Client: A lone tryptophan stands out at this site, in a loop near the target's N-terminus. The target is a RelE family toxin from a Corynebacterium type II toxin-antitoxin system.

Target sequence: MNLRPSVAWQIEFSPRARKAVRRLDKQVQRRLFQVLGDLSRLNDPRVRGKALVGGMSGLWRWRVGDYRVIAEIQDDTVTVLVVDVGHRGEIYR

Starting antibody Fv: VH: QVQLVQSGAEVKKPGASVKVSCKASGYTLTNEYIHWVRQAPGQGLEWMGRIHPTYGVIKYAPRLQDRVTMTRDTSTSTVYMELSSLRSEDTAVYYCASGRGTIRYWGQGTTVTVSS VL: DVVMTQSPLSLPVTLGQPASISCKSSQSLLQSPGKNLLNWFQQRPGQSPRRLIYQASKRSPGVPDRFSGSGSGTDFTLKISRVEAEDVGVYYCLQIVQGLQLFGQGTRLEIK

Modelled complex:
């Protein structure tokens, strides 16, 4: 049995989110993956995020500078499914 | 109540493809994965993969990833599983099943027979 | 590769007596936050499977309390405290490993 550093939340990206990430500047991408890595090691990633309301009810968001990460938290499989990434002024439209 | 209704039985020749549908009724599949699981006669259950109909996220079982394709049609609340290059050992009952990450509700099954 | 092994493969039981089914993983599947992603399913003859237990020990709605699940890491157990005639069928464990769903090979429960 290998005891390796913590069991972590799995991060998955939807096709839409993956495309959005590829369009980001490389510096933003690096910061994004650093933030997601930090989230994956938390017991509950909700503690660093905010629940969305209205038409996005059931989703959560986190900040990466001027950008936002929108995800569904799937407790049953310990997975964070990133469904969108975008600039704060555009992502809620 | 959740109901998953699958397309009818199919008989295919080796080398052909089969496409099985799974339609949810009684609600919209917004936050549930649809899984596909097969069971050869007298044998156990084999997970084939899953698709999230809303977000299009797919994961295939590694053993089958070269032959299986899953798609969805959100306008009809239907998902599809297509298995190509059929062999006699693909003869099985094919189930769809729904769940938010764990399998919970099962369809009625679709018998696919592959024979010469 | 992770392998799920059930034992026994065939389980004849006298009505009213307890039954116990084991499911073992070749690797530990304990996940942070301490969740065991292990489910138990029952497949009665001629029927689709139904879920009995999720997260190793939680009963699905409508499942009688004579069914219980326990275990952690690599070793999991489904227990039936008093077997009834309707319990005849095949029982499968299912474990979720890095997004993959891995079934055990099944345990056929029969009444003696």
């Amino acid at each position: 049995m290998n005891l390796r550093p913590s069991v972590a939340w799995q991060i998955e990206f939807s096709p839409r989110a993956r495309k959005a990430v590829r369009r980001l500047d490389k510096q933003v991408q690096r910061r994004l993956f650093q933030v997601l890595g930090d989230l994956s090691r938390l017991n509950d990633p909700r503690v660093r995020g905010k629940a969305l309301v209205g038409g996005m009810s059931g989703l959560w968001r986190w900040r990466v500078g001027d950008y936002r990460v929108i995800a569904e938290i799937q407790d049953d499989t310990v997975t964070v499914l990133v469904v969108d990434v975008g600039h704060r002024g555009e992502i809620y439209r | 109540q959740v109901q998953l209704v699958q397309s009818g039985a199919e008989v295919k020749k080796p080398g052909a493809s089969v496409k099985v549908s799974c339609k949810a009724s009684g609600y919209t599949l917004t936050n549930e994965y649809i899984h596909w699981v097969r069971q050869a006669p007298g044998q156990g259950l084999e997970w084939m993969g899953r698709i999230h109909p809303t977000y299009g996220v797919i994961k295939y079982a590694p053993r089958l990833q070269d032959r299986v394709t899953m798609t969805r049609d959100t306008s009809t609340s239907t998902v599809y599983m297509e298995l190509s290059s059929l062999r006699s050992e693909d003869t099985a009952v094919y189930y769809c099943a729904s769940g938010r990450g764990t399998i919970r509700y099962w369809g009625q099954g679709t018998t696919v027979t592959v024979s010469s | 590769d992770v392998v799920m092994t059930q034992s026994p493969l065939s389980l004849p039981v006298t009505l009213g007596q307890p039954a116990s089914i084991s499911c073992k993983s070749s690797q530990s599947l304990l996940q942070s936050p301490g969740k065991n992603l292990l489910n138990w399913f029952q497949q009665r003859p001629g029927q689709s499977p139904r879920r009995l237990i999720y997260q190793a020990s939680k009963r699905s709605p409508g499942v009688p309390d004579r069914f219980s699940g326990s275990g952690s890491g690599t070793d999991f157990t489904l227990k039936i405290s008093r077997v009834e005639a309707e319990d005849v069928g095949v029982y499968y464990c299912l474990q979720i490993v890095q997004g993959l769903q891995l079934f055990g090979q099944g345990t056929r429960l029969e009444i003696k």

Consultant: Every structure and binding effect here is a model's prediction, not an experimental finding. Numbering runs sequentially along each chain, and each step is compared with the working design, the best so far.

Client: What about VL serine 28 to proline with VL leucine 37 to isoleucine?

Consultant: The pair is predicted to weaken binding sharply. Ser28 has no stable target contact, while Leu37 lies against target Thr77 and Val78. The variant cannot be placed reliably, so its contacts are unknown.

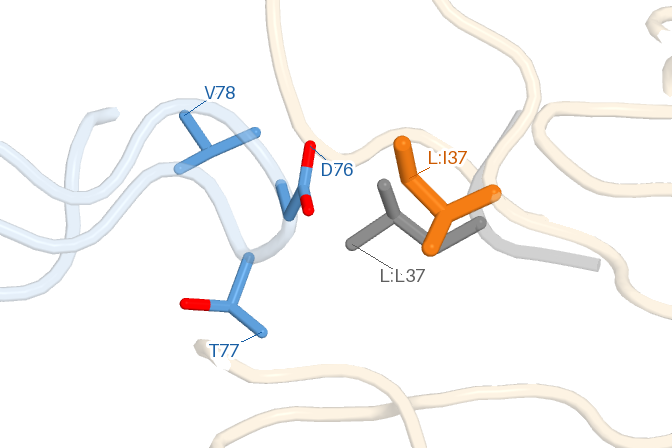
VL leucine 37 to isoleucine, overlaid on the earlier pose near target Thr77 and Val78, with the old side chain gray, the new orange and the target blue. Here and below, any dashes link polar atoms that lie close in one sampled model; the text follows the consensus of the predictions, so the two can differ.

Client: VH tyrosine 33 to arginine with VL isoleucine 96 to leucine?

Consultant: Predicted affinity is far lower. Tyr33 both hydrogen-bonds to and rests against target Gln74, and Ile96 meets target Thr77. Flexible arginine may be a poor substitute for the ring, but no dependable pose emerges.

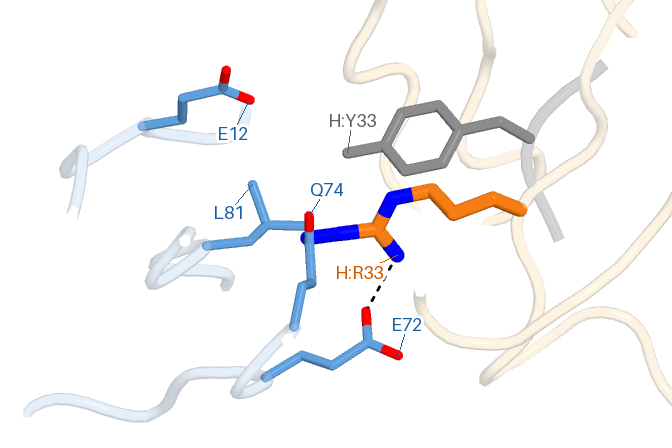
VH tyrosine 33 to arginine, near target Glu72 and Gln74.

Client: VH glycine 101 to methionine with VL isoleucine 96 to asparagine?

Consultant: That is computed to be strongly unfavorable. Gly101 grazes the same target Thr77 that Ile96 contacts. Added bulk or polarity could disturb this spot, though the binding arrangement is unresolved.

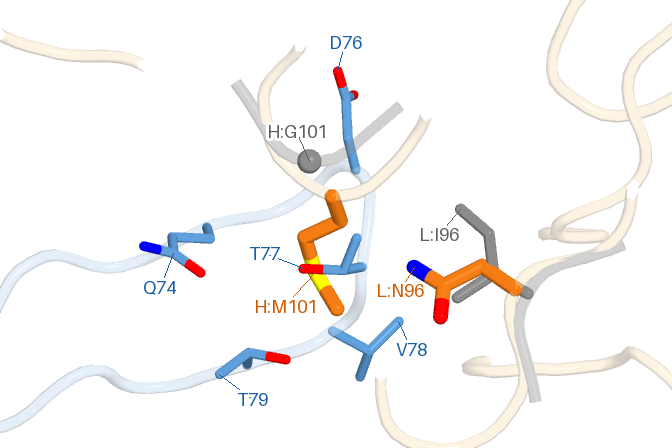
VH glycine 101 to methionine and VL isoleucine 96 to asparagine, overlaid on the earlier pose near target Thr77.

Client: VH lysine 59 to arginine with VL leucine 30 to tyrosine?

Consultant: It underperforms badly in silico. Lys59 only brushes target Glu12, and Leu30 target Val7. The variant has no trustworthy pose, and such faint contacts don't explain the loss.

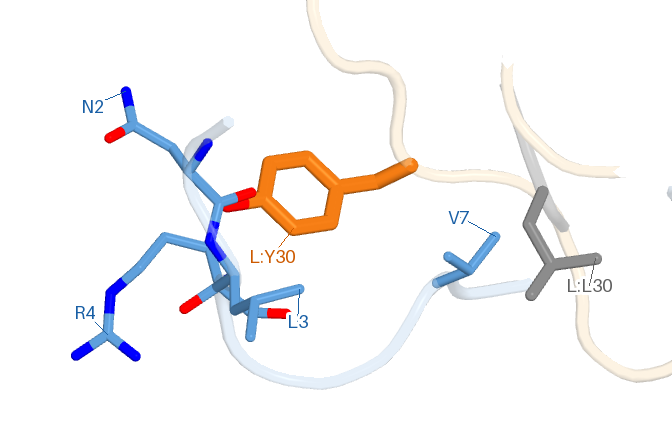
VL leucine 30 to tyrosine, overlaid on the earlier pose near target Arg4 and Val7.

Client: VH tyrosine 33 to alanine with VL isoleucine 96 to valine?

Consultant: This is predicted to be very harmful. Both side chains shrink, presumably giving up contact with target Gln74 and Thr77, and the model cannot settle on a complex.

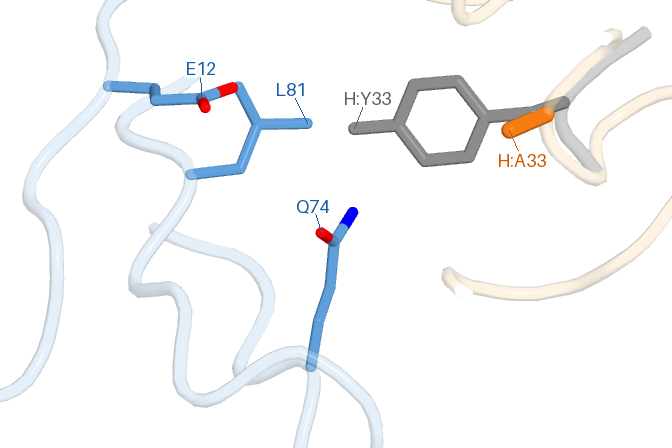
VH tyrosine 33 to alanine, near target Gln74 and Leu81.

Client: VH tyrosine 55 to serine with VL serine 32 to glycine?

Consultant: Predicted affinity is much lower. Tyr55 covers target Leu81 and Val83, a hydrophobic strand patch that serine is probably too small to shield. Ser32 only skims the target around Val7 and Asn43. The new placement is uncertain.

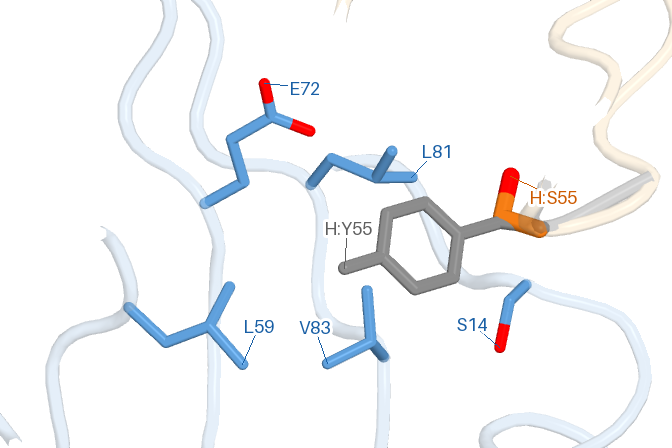
VH tyrosine 55 to serine, near target Leu81 and Val83.

Client: VL glutamine 31 to alanine?

Consultant: This replacement is predicted to strengthen binding, and it enters the working design. Gln31 leans on target Val7, whereas Ala31 meets target Val78. A small nonpolar group may suit these valines better, even though VH Thr102 loses contact with target Asp76.

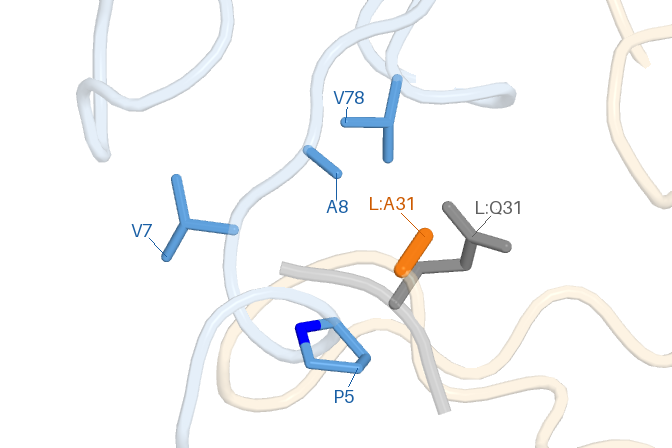
VL glutamine 31 to alanine, near target Val7 and Val78.

Client: VL isoleucine 96 to valine, on its own?

Consultant: It is computed to be unfavorable. Valine still touches target Thr77, VH Thr102 regains target Asp76, and VL Leu30 gains a backbone hydrogen bond with target Val7. Those contacts don't explain the decline; perhaps isoleucine's extra carbon fits Thr77 more snugly.

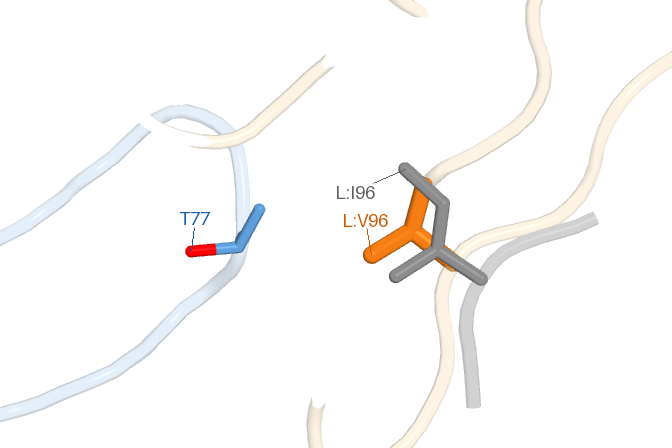
VL isoleucine 96 to valine, beside target Thr77.

Client: VL isoleucine 96 to serine with VL glycine 99 to serine?

Consultant: Together they are predicted to weaken binding greatly, with no credible pose. Serine offers target Thr77 less surface than isoleucine does, and the second replacement might disturb Gly99's backbone hydrogen bond to target Gln10.

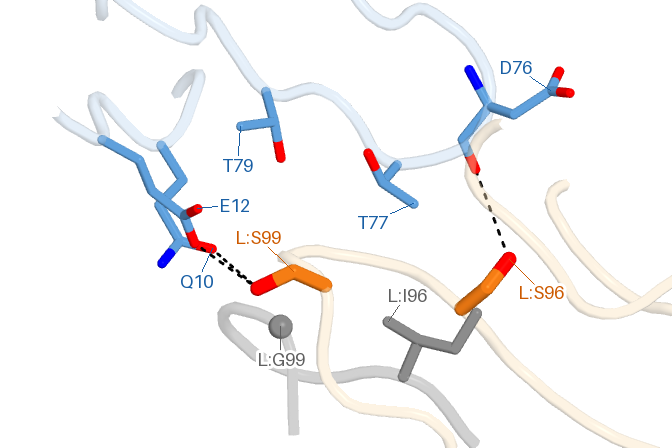
VL isoleucine 96 and glycine 99, each to serine, near target Gln10 and Thr77.

Client: VH valine 57 to leucine with VL glycine 99 to glutamate?

Consultant: The pair underperforms by a wide margin in silico. Val57 sits against target Ser14 and Leu81, where leucine may fit differently, and glutamate could bring negative charge near target Glu12. Without a reliable structure, both ideas are conjecture.

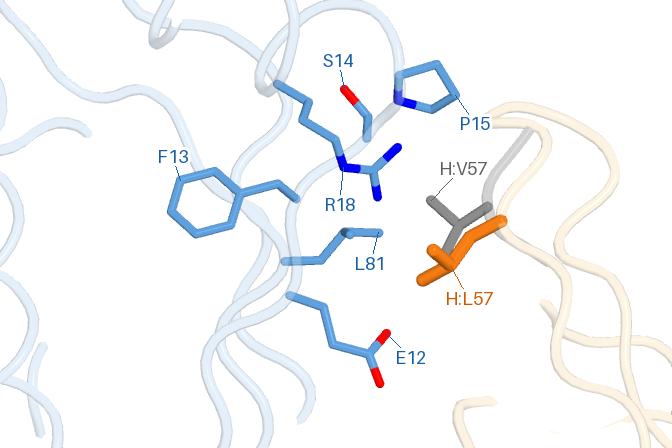
VH valine 57 to leucine, near target Ser14 and Leu81.

Client: VH tyrosine 33 to phenylalanine with VL leucine 30 to valine?

Consultant: That is predicted to be severely harmful, leaving the pose undetermined. Phenylalanine keeps the ring but lacks the hydroxyl that likely bonds to target Gln74. Leu30 hardly reaches target Pro5, yet its replacement cannot be ruled out as the cause.

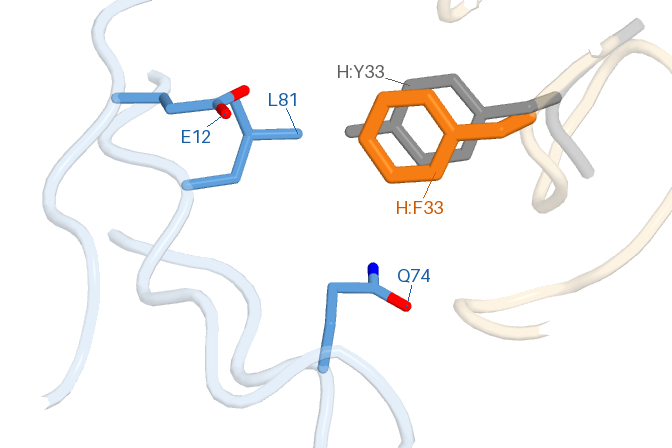
VH tyrosine 33 to phenylalanine, near target Gln74.

Client: VH glycine 101 to arginine?

Consultant: Predicted affinity is far lower, and no convincing complex forms. As with methionine, there may be no room beside target Thr77, or CDR-H3 may need glycine's backbone freedom.

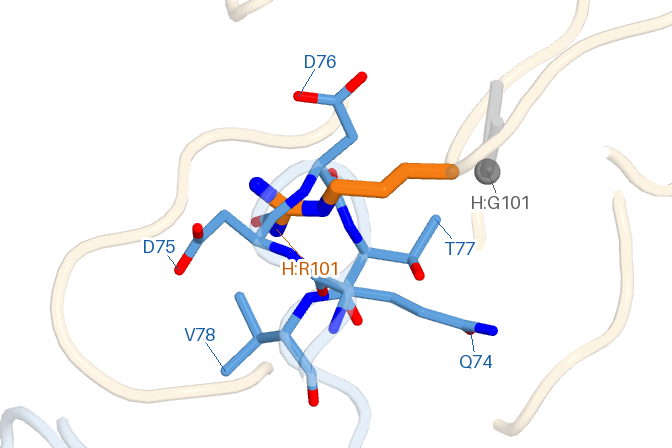
VH glycine 101 to arginine, overlaid on the earlier pose near target Asp76 and Thr77.

Client: VH tyrosine 55 to arginine with VL proline 33 to isoleucine?

Consultant: The combination is computed to be highly unfavorable. Arg55 gains a salt bridge with target Glu72 and keeps Val83 but loses Leu81. VL residue 33 moves from target Val7 to Asp75.

Elsewhere, VL Ser32 gains target Asn43, VL Leu37 trades Thr77 for Val7, VL Ala31 loses Val78, and a salt bridge that VH Lys59 has by now formed with Glu12 breaks. The lost contacts apparently outweigh the new ones.

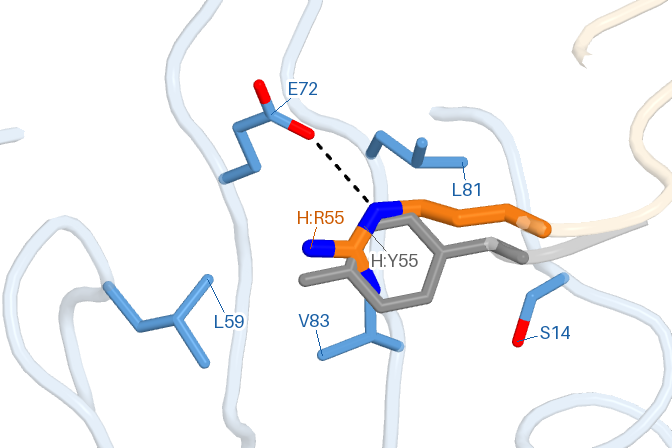
VH tyrosine 55 to arginine, near target Glu72, Leu81 and Val83.

Client: VL serine 32 to aspartate with VL proline 33 to alanine?

Consultant: These are predicted to weaken binding considerably. Ser32 just grazes target Val78, and Asp32 touches target Ser6 instead. Ala33 gives up proline's contact with target Val7 and finds no stable partner. Aspartate may also sit poorly near target Asp44.

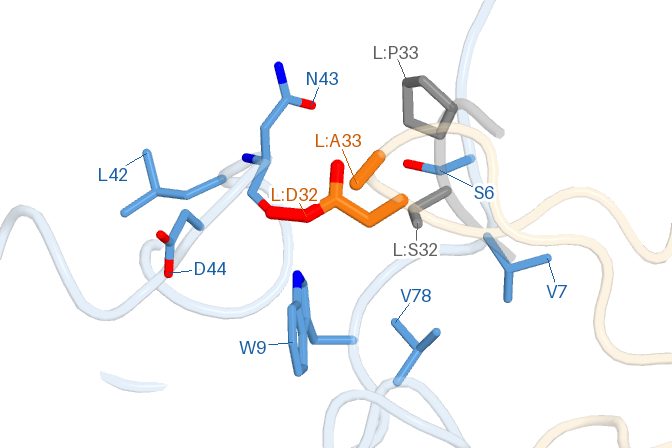
VL serine 32 to aspartate and proline 33 to alanine, near target Ser6, Val7 and Asp44.

Client: VL serine 32 to arginine with VL proline 33 to leucine?

Consultant: This pair outperforms the working design in silico and is carried forward. Where serine made little contact, Arg32 lies along target Pro5, Val7, Ala8, Trp9, Arg41 and Asn43. It hydrogen-bonds to target Ser6 and the backbones of Ser6, Val7, Arg41 and Leu42. Arginine's reach and many donors plausibly suit exposed backbone carbonyls.

Leu33 leaves target Val7 for Trp9, Asn43, Asp44 and Asp75, its backbone bonding to Asn43. VH Thr102 also regains target Asp76, and VL Leu30 forms a backbone bond with target Val7. Neither replacement can be credited alone.

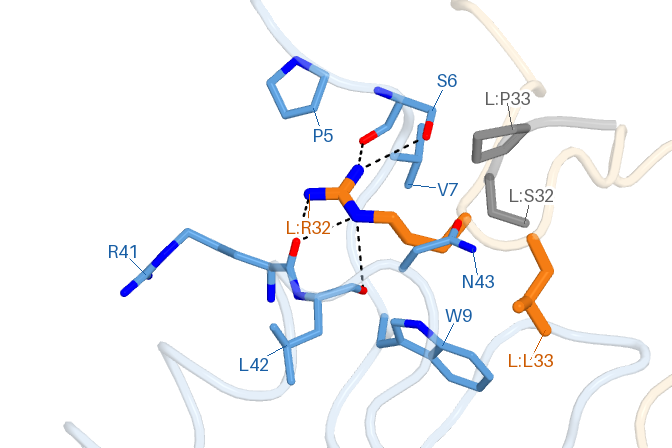
VL serine 32 to arginine and proline 33 to leucine, near target Ser6, Trp9, Arg41 and Asn43.

Client: VH histidine 52 to lysine with VL glycine 99 to leucine?

Consultant: They are predicted to be helpful, and both are kept. His52 only brushes target Glu72, Gln74 and Leu81; the longer, positive Lys52 forms a salt bridge with Glu72 and rests on Leu81. Gly99 by now scarcely meets target Glu12, whereas Leu99 spans Gln10, Glu12 and Thr79, probably covering their aliphatic parts. VH Val57 gains contact with Glu12, while VH Lys59 loses its salt bridge there. Again the credit cannot be divided.

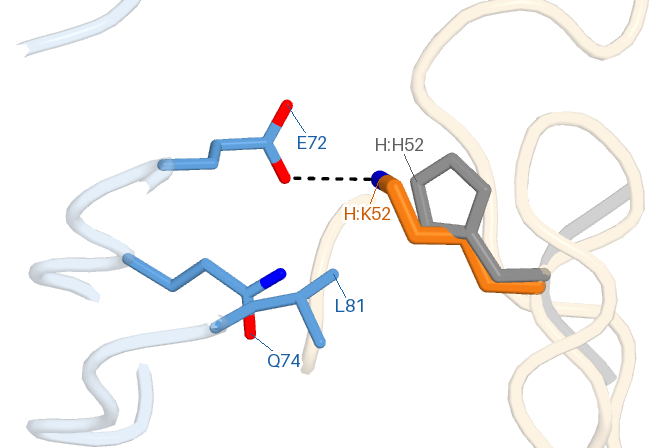
VH histidine 52 to lysine, near target Glu72, Gln74 and Leu81.

Client: Where does that leave the design?

Consultant: That variant is the best overall, with a confidently modelled interface and far higher predicted affinity than the start. It carries VH Lys52 and VL Ala31, Arg32, Leu33 and Leu99.

Final design: VH: QVQLVQSGAEVKKPGASVKVSCKASGYTLTNEYIHWVRQAPGQGLEWMGRIKPTYGVIKYAPRLQDRVTMTRDTSTSTVYMELSSLRSEDTAVYYCASGRGTIRYWGQGTTVTVSS VL: DVVMTQSPLSLPVTLGQPASISCKSSQSLLARLGKNLLNWFQQRPGQSPRRLIYQASKRSPGVPDRFSGSGSGTDFTLKISRVEAEDVGVYYCLQIVQLLQLFGQGTRLEIK

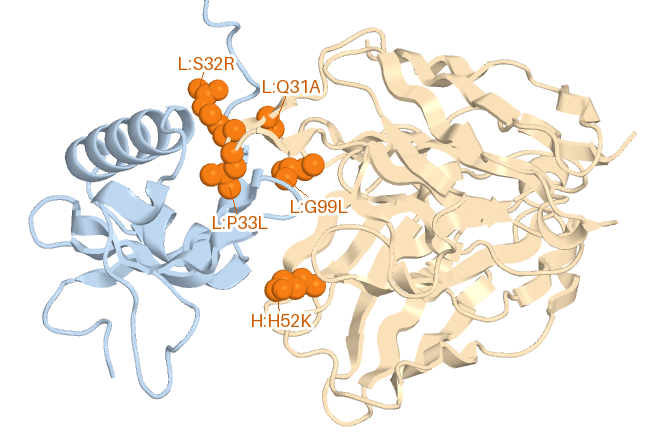
The whole final complex, with the target pale blue, the binder pale orange and side chains that differ from the start as orange spheres.

Client: So what does this target want from a binder?

Consultant: From VH, the predictions favor positive side chains at 50 and 52 for target Glu12 and Glu72, tyrosine at 33 for Gln74, and Tyr55 and Val57 over the patch around Leu81.

From VL, they favor a small residue at 31 against target Val78, and a long hydrogen-bond donor at 32 paired with a hydrophobic residue at 33 around Trp9 and Asn43. Leu37 and Ile96 cover target Thr77, Gln55 bonds to Asp76, and Leu99 lies across Gln10, Glu12 and Thr79.

They disfavor arginine at VH 101 and shortening VL Ile96. On weaker evidence, from paired replacements only, they also argue against replacing either VH tyrosine, 33 or 55, or putting acidic residues at VL 32 or 99.